The target is an HTH_XRE domain containing protein from an uncultured Caudovirales phage.

Target sequence: MRLSNAVGDTIRLLRTDRSLTLREVSERSKVSLGHLSEIEMGKKNASNEVLEAIAVGLDLSTTELIGEVHDYLKIYDYLKEN

Starting nanobody (VHH), numbered sequentially along the chain: QVQLVESGGGLVQAGGSLRLSCAASGYIGSIIAMGWFRQAPGKEREGVAAMSSNGTITLYADSVKGRFTISRDKGKNTVYLQMDSLKPEDTATYYCAALRLGDDGERSTQWGQGTQVTVSS

The predicted pose of the binder on its target:
């Protein structure tokens, strides 16, 4: 599993859990719609600054966002290793 | 310890739907994720879907994405697997599983007894 895929999927899951569109998160985070879309698809790595901005757009601290990425990776390993 | 009770398996025609249930009881505070695994005769067990205990993170095997949905009951440790557009290849014993974090920090998996799903062509 590439880290960029885990980060992207986590962001998408968090966004959809909050019933937010890509546009809404884009507006809140000041990350362009296209850039956010590529990050969610795992096609680009978010820089540290972009990741922090996305956390703000999701109404999360950076710590909380990283915690969710951590949980994603644990569950991915669980599903693949059993 | 944790007890897992599965239900909902059966025989269904290809293209049909089934909904599996798994209720967890006992020392459920140790559970950090719940999921579904399956094993067909002569094949290795494979992960199907899993969900974090807070319900935010869901993951699926590529072979079931878009057809299967994992969900949970708020306020209970019951997870469901909605299986739509079933194919004969989905025929297997389906096991509920709980990933636990023990008091000693060790992780372990608690397994249910399994429920049979048979998809006829």
């Amino acid at each position: 599993m590439r880290l960029s895929n885990a980060v992207g999927d986590t962001i998408r899951l968090l966004r959809t859990d909050r019933s937010l569109t890509l546009r809404e998160v884009s507006e809140r985070s000041k990350v362009s719609l296209g850039h956010l879309s590529e990050i969610e698809m795992g096609k680009k790595n978010a820089s540290n600054e972009v990741l922090e901005a996305i956390a703000v757009g999701l109404d999360l601290s950076t710590t909380e966002l990283i915690g969710e990425v951590h949980d994603y990776l644990k569950i991915y390993d669980y599903l693949k290793e059993n | 310890q944790v007890q897992l009770v599965e239900s909902g398996g059966g025989l269904v025609q290809a293209g049909g739907s089934l909904r599996l249930s798994c209720a967890a009881s006992g020392y459920i505070g140790s559970i950090i994720a719940m999921g579904w695994f399956r094993q067909a005769p002569g094949k290795e067990r494979e992960g199907v879907a899993a969900m974090s205990s807070n319900g935010t993170i869901t993951l699926y095997a590529d072979s079931v994405k878009g057809r299967f949905t994992i969900s949970r009951d708020k306020g209970k440790n019951t997870v469901y697997l909605q299986m739509d557009s079933l194919k004969p290849e989905d025929t297997a014993t389906y096991y509920c599983a709980a990933l636990r974090l023990g008091d000693d920090g060790e992780r372990s998996t608690q397994w249910g007894q399994g429920t049979q799903v048979t998809v006829s062509s």

Every structure and every verdict on binding here comes from computation, and none from experiment.

Candidate 1 puts L59Y+L99F into the binder and ranks far worse than the start. In the starting design, L59 in CDR2 lies against the target's helical residues Y72, I75 and Y76, and L99 in CDR3 rests on target Y78. The mutant has no reliably predicted placement, so crowding by the larger rings is only a possible explanation. The starting sequence remains the working design.

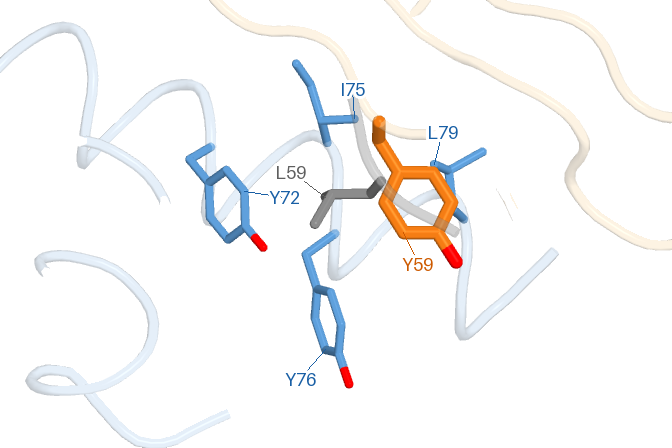
Binder mutation L59Y beside target Y72, I75, Y76 and L79, with the old side chain in gray, the new one in orange and target residues in blue. The close-ups each come from a single predicted structure, whose polar contacts are dashed; the description keeps to bonds found in a majority of the models.

Candidate 2, A50T+L99I, is predicted to weaken binding greatly and is dropped. Binder A50 in CDR2 and L99 both touch target Y78 beforehand. Each replacement branches next to the backbone, which could disturb the fit around that ring, but the new complex is too uncertain to show whether either does.

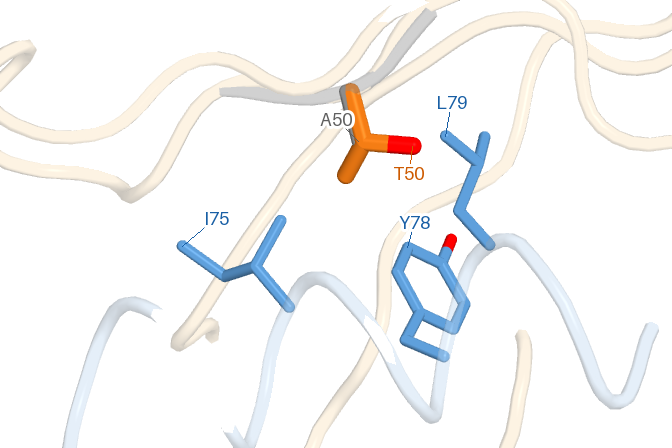
A50T laid onto the earlier design's pose, near target I75, Y78 and L79.

Candidate 3 carries L59V+T109H and ranks about the same. V59 keeps the leucine's contacts with target Y72, I75 and Y76 and adds L79, which suggests that a smaller aliphatic group can serve here. In CDR3, H109 lies on target Y78, which threonine only grazed, and binder R107 gains a salt bridge to target E81. The added contacts bring no net gain, and neither mutation is kept.

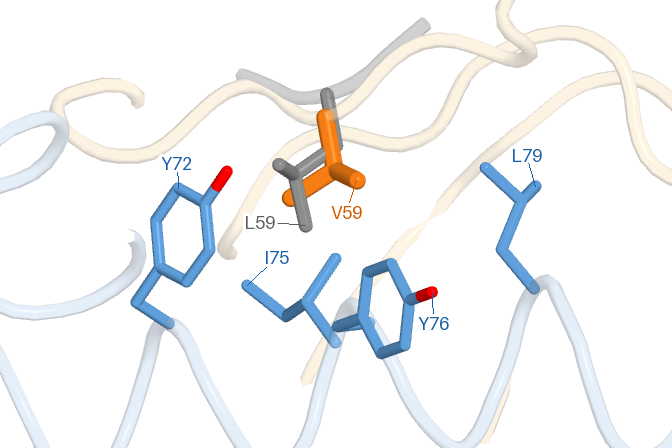
L59V with target Y72, I75, Y76 and L79.

With candidate 4, T56R+A97Q, predicted affinity falls. Binder position 56 in CDR2 trades its contact with target L14 for a salt bridge to E68, but its positive charge also comes close to target R18. In CDR3, Q97 keeps the backbone hydrogen bond to target Y78 and adds further hydrogen bonding and packing there. Binder R107 pairs with target E81, while framework W111 loses target N82. Repulsion and lost packing may outweigh the new polar contacts, and the pair is discarded.

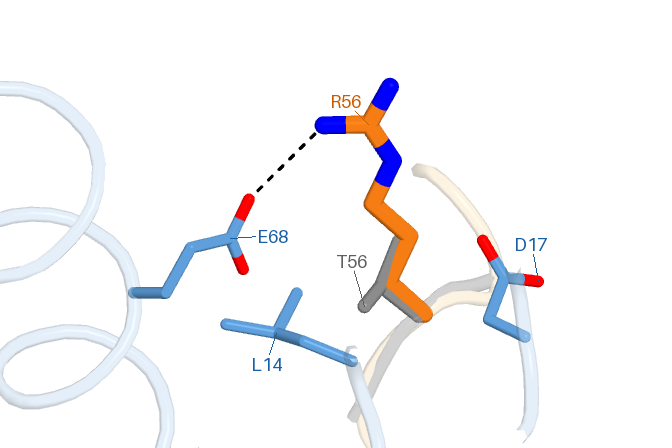
T56R with target L14, D17 and E68.

Candidate 5, G35I+S52W+I57K+T109H, is expected to be a much weaker binder and is set aside. Binder I57 in CDR2 starts out among target L13, Y72 and I75, whereas G35 and T109 only brush target Y78, and S52 only brushes I75. No dependable arrangement emerges for the mutant. A charge in a nonpolar patch and extra bulk at 35 or 52 are all plausible causes.

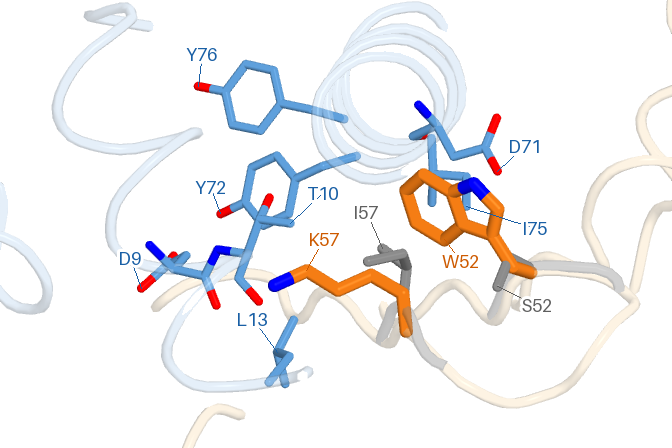
I57K and S52W laid onto the earlier design's pose, with target residues including L13, D71, Y72 and I75.

Candidate 6 introduces T56I+R107F and ranks better. I56 holds on to target L14 and extends to D17. In CDR3, R107 lay against target K74, putting like charges together; F107 keeps that contact without the repulsion, as a neutral ring can rest on the hydrocarbon part of a lysine. Binder A50 also picks up target L79. Either the wider packing or the relief of repulsion could account for the gain, and both mutations enter the working design.

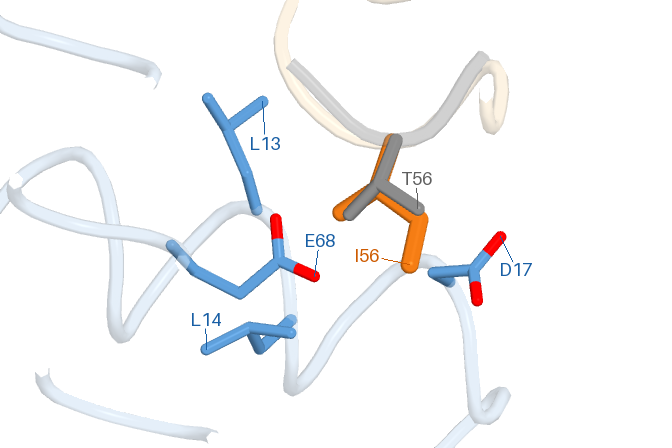
T56I with target L13, L14, D17 and E68.

Predicted binding is much weaker for candidate 7, I56N+T58P. Asparagine puts a polar amide where binder I56 meets target L14 and D17. Binder T58 hardly reaches target L13, but proline there removes a backbone hydrogen bond donor and might distort CDR2. The mutant cannot be placed with confidence, so both explanations stay tentative, and the working design is unchanged.

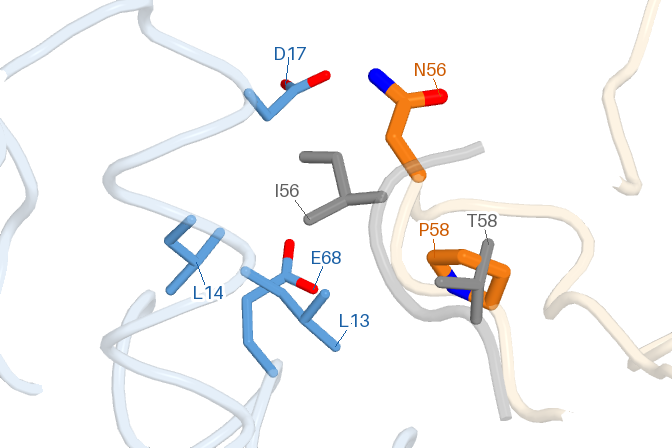
I56N and T58P with target L13, L14, D17 and E68.

Candidate 8, L59Y+T109M, ranks far worse and is not kept. Binder T109 only skims target Y78 and N82, while L59 sits against Y72, I75 and Y76. The new contacts cannot be read reliably. Since this candidate shares L59Y with candidate 1, suspicion falls on a rigid ring replacing the leucine, although each also carries another mutation.

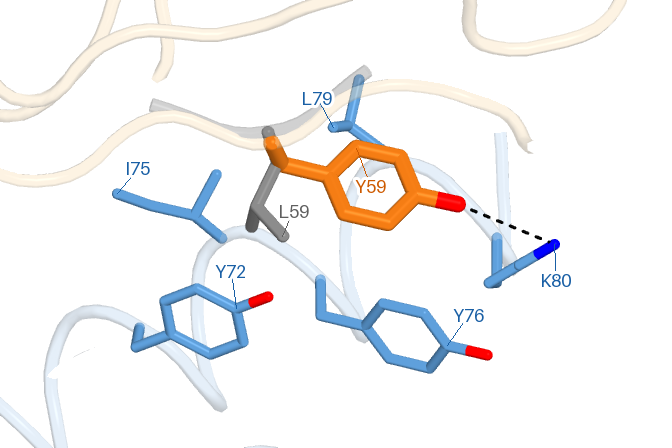
L59Y with target Y72, I75, Y76, L79 and K80.

In candidate 9, I57V+L59T+L99P+F107M, predicted affinity falls sharply. These binder positions cover much of the target helix: 57 and 59 share Y72 and I75, 99 meets Y78, and 107 meets K74. Trimming the CDR2 side chains while constraining CDR3 with proline may undo too much packing at once, but there is no trustworthy structure to check. None of the mutations is retained.

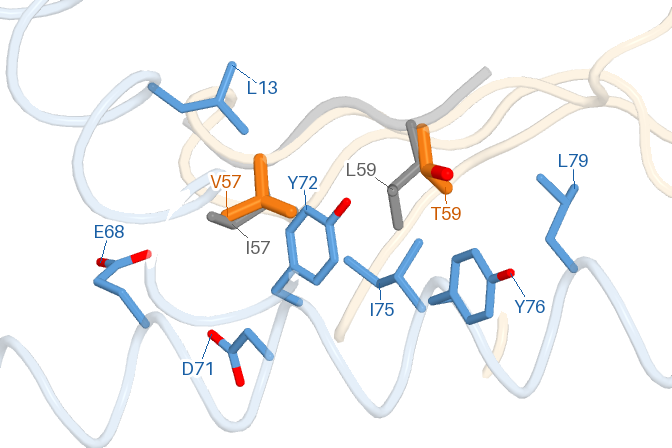
I57V and L59T with target residues including L13, Y72, I75 and Y76.

Candidate 10 makes just L59T+L99P and is predicted to weaken binding severely. T59 still touches target Y72 and I75 but loses Y76. P99 stays on target Y78, while A33 in CDR1 comes away from target I75. Valine, similar in shape to threonine, is tolerated at 59 in candidate 3, so the polar hydroxyl may be the difficulty, though proline could equally be reshaping CDR3. The pair is dropped.

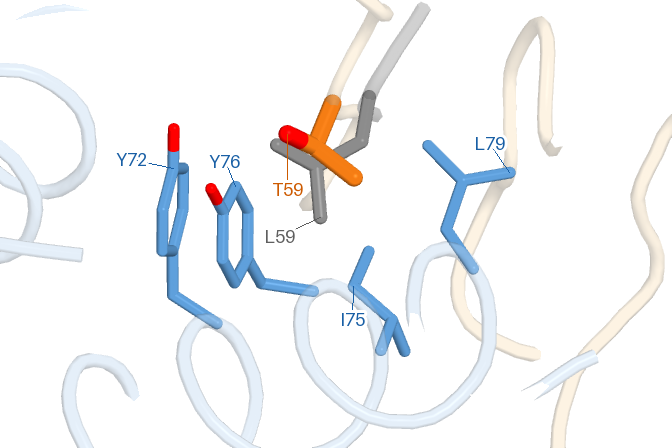
L59T with target Y72, I75, Y76 and L79.

Candidate 12 aside from numbering follows the same pattern as the rest.

Candidate 11, I57V+L99V, is expected to be a far weaker binder and is rejected. Each mutation removes only one carbon, from binder I57 against target Y72 and I75 and from L99 against target Y78. The isoleucine's full reach may matter, or valine may fit poorly at 99. With no settled placement for the mutant, the contacts do not explain so large a loss.

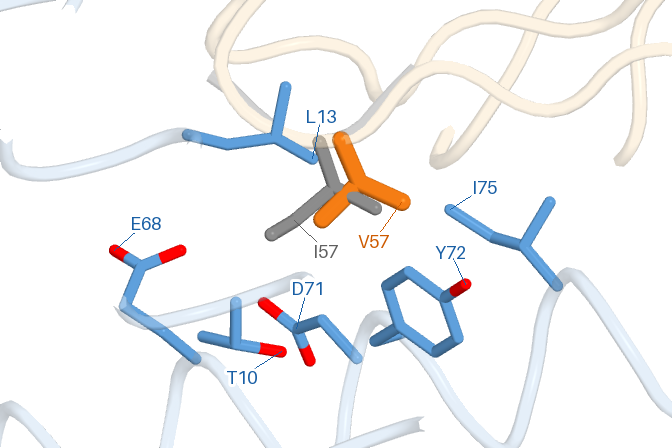
I57V with target residues including L13, D71, Y72 and I75.

Predicted affinity is essentially unchanged in candidate 12, L99A+F107L. A99 still reaches target Y78, L107 makes only glancing contact with target K74, and binder A97 loses its backbone hydrogen bond to Y78. Position 99 apparently does not need a large side chain. The tolerance of leucine also suggests that a ring at 107 is not essential. The working design keeps L99 and F107.

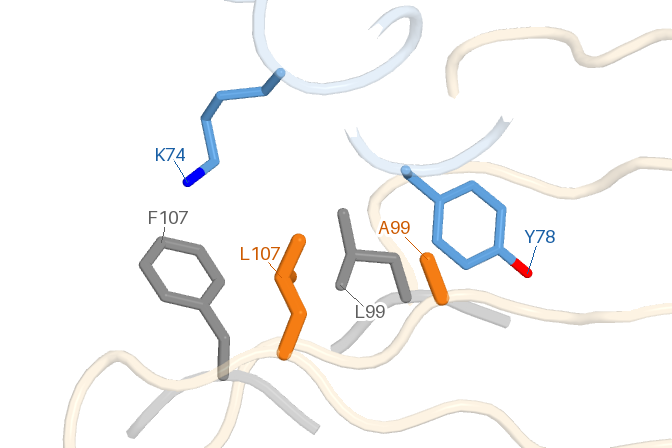
L99A and F107L with target K74 and Y78.

Candidate 13, A50F+N54R, ranks far worse. In CDR2, R54 replaces a hydrogen bond to target E68 with salt bridges to E68 and D71 and a hydrogen bond to the G67 backbone. F50 adds target I75 to its L79 contact, and binder T109 gains a hydrogen bond to target Y78. However, binder A97 loses its backbone bond to Y78, and W111 leaves target N82. The bulky ring may shift the helix out of its seat, and neither mutation is kept.

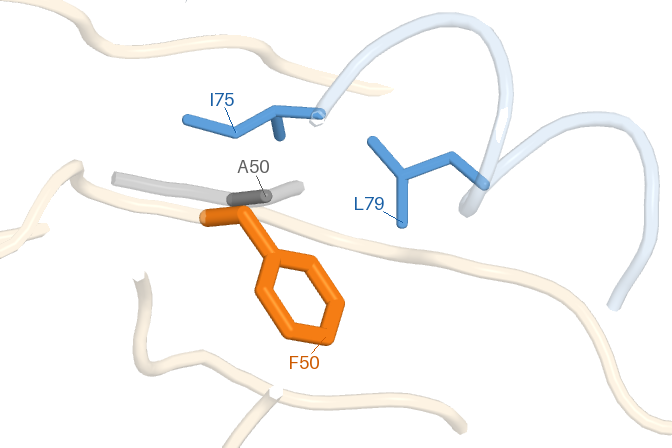
A50F with target I75 and L79.

For candidate 14, A50P+I56S+A98G+F107H, predicted binding is far weaker. In the working design, A50 touches target L79, I56 covers L14 and D17, the A98 backbone bonds to Y78, and F107 lies on K74. Serine offers less nonpolar surface, and proline and glycine alter backbone freedom. Any of these could matter, but the mutant's position is unresolved and the whole set is discarded.

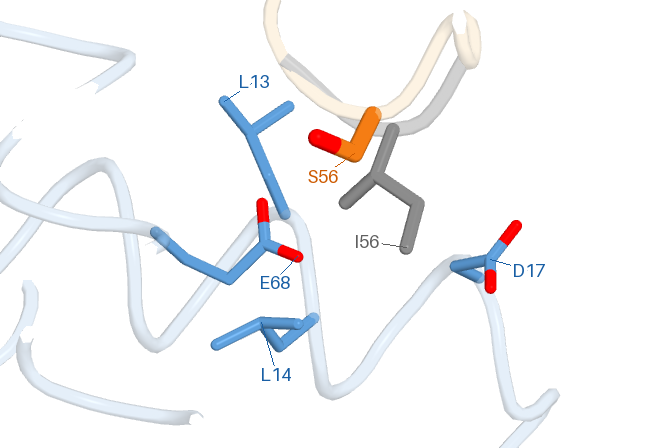
I56S laid onto the earlier design's pose, with target L13, L14, D17 and E68.

Candidate 15, I32F+L101K, is predicted to strengthen binding. Binder I32 in CDR1 has no lasting contact with the target, whereas F32 reaches D71, K74 and I75, spanning a turn of the helix. Position 101 in CDR3 makes no steady contact before or after, and framework R45 gains a hydrogen bond to the backbone of target N82. The new ring is the likelier contributor, though it is not tested alone. Both mutations are carried forward.

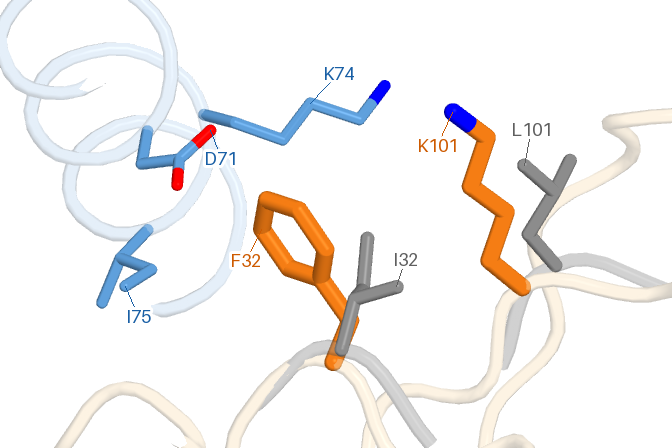
I32F and L101K with target D71, K74 and I75.

Candidate 16, N54D+L99I, ranks about level with the working design. Binder position 54 gives up its hydrogen bond to target E68 and places a negative charge near it, while I99 maintains contact with target Y78. The repulsion seems to cost little, perhaps because water screens it. The tolerance of L99I here also points toward A50T as the problem in candidate 2, although the backgrounds differ. Neither mutation is adopted.

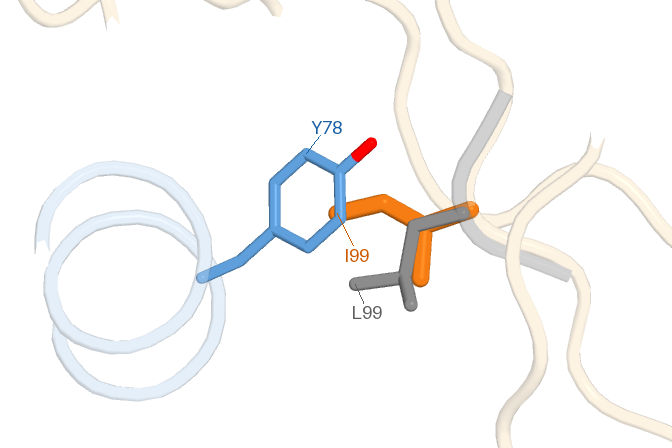
L99I with target Y78.

With candidate 17, G29D+N54D+R100L+T109I, predicted affinity rises. Binder I109 settles against target Y78 and N82, which threonine scarcely reached. D29 in CDR1 and L100 in CDR3, like the residues they replace, make no stable target contact, and D54 again trades its hydrogen bond for a like charge near target E68. Elsewhere, the binder's G35 backbone bonds to Y78 and I57 adds target D71. Better nonpolar packing at 109 is the most direct explanation, though the shift toward negative charge could contribute. All four mutations join the working design.

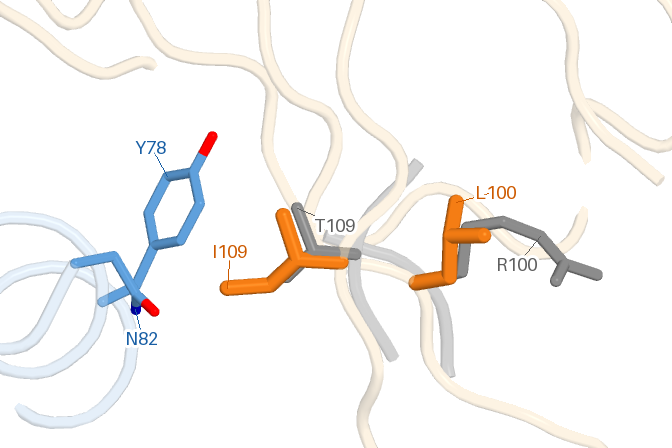
T109I and R100L with target Y78 and N82.

Candidate 18, A50F+L59W, is expected to be a much weaker binder. W59 abandons target Y72, I75 and Y76 for L79 alone, and F50 touches I75 and L79 where alanine touched Y78 and L79. Binder G35 and F37 lose target Y78, and I56 loses D17. New contacts form from binder I57 to target L13, L99 to I75 and the L100 backbone to Y78. The pattern suggests that the large rings force a poorer fit on the helix, and the pair is rejected.

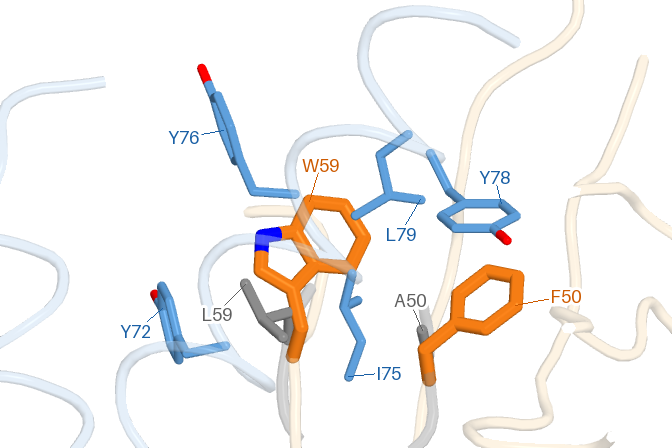
L59W and A50F with target Y72, I75, Y76, Y78 and L79.

Candidate 19 combines A33L+G35N+T58Y+L99I and ranks far worse. Binder L33 and I99 keep their respective contacts with target I75 and Y78, and Y58 and I57 now lie against target L13. However, N35 lacks the glycine's backbone bond to Y78, F32 loses I75, and framework F37 loses Y78 and L79. Added bulk at 33 or 35 probably holds the helix away from these aromatic residues. The working design stands.

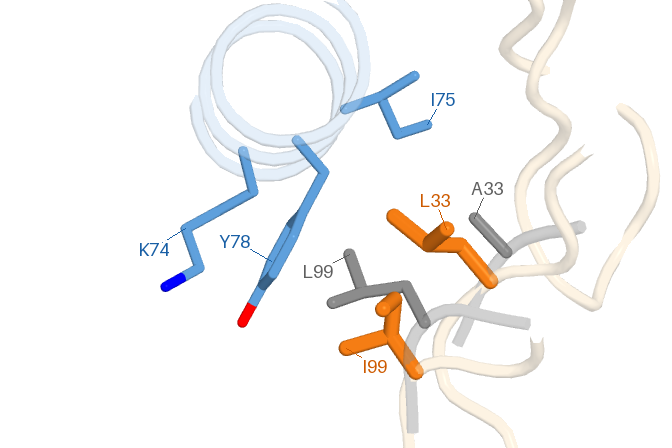
A33L and L99I with target K74, I75 and Y78.

The best design overall is candidate 17, which carries G29D+I32F+N54D+T56I+R100L+L101K+R107F+T109I. It ranks far better than the start, and its interface is predicted with confidence.

Final sequence: QVQLVESGGGLVQAGGSLRLSCAASGYIDSIFAMGWFRQAPGKEREGVAAMSSDGIITLYADSVKGRFTISRDKGKNTVYLQMDSLKPEDTATYYCAALLKGDDGEFSIQWGQGTQVTVSS

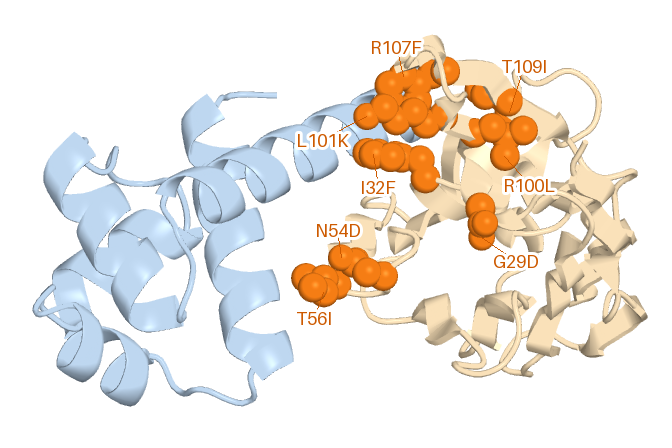
The whole final complex, with the target in pale blue, the binder in pale orange and the side chains that differ from the start as orange spheres.

The predictions favor a mostly nonpolar binder surface fitted around the target helix from D71 to L79, especially I75 and Y78. Binder I57 and L59 cover target Y72 and I75, and are best left as isoleucine at 57 and leucine or valine at 59. Small residues at binder 33, 35 and 50 appear to let the helix come close, so that target Y78 can bond to the backbones of G35 and A97 and rest against F37 and L99. Framework R45 and W111 hold the target's loop residue N82.

Around that core, the predictions favor an aromatic ring at binder 32, isoleucine at 56 and 109, and an uncharged, hydrophobic residue at 107 beside target K74, although each of these arrives together with other mutations. Position 99 can accept alanine or isoleucine, and 54 can accept aspartate.

The changes to avoid, judging from combinations that rank poorly, are larger side chains at 33, 35 or 50, aromatic rings or threonine at 59, lysine or valine at 57, polar residues at 56, and prolines within the binding surface. New salt bridges are not enough to raise predicted affinity in any candidate that gains them, so the packing around target I75 and Y78 deserves priority.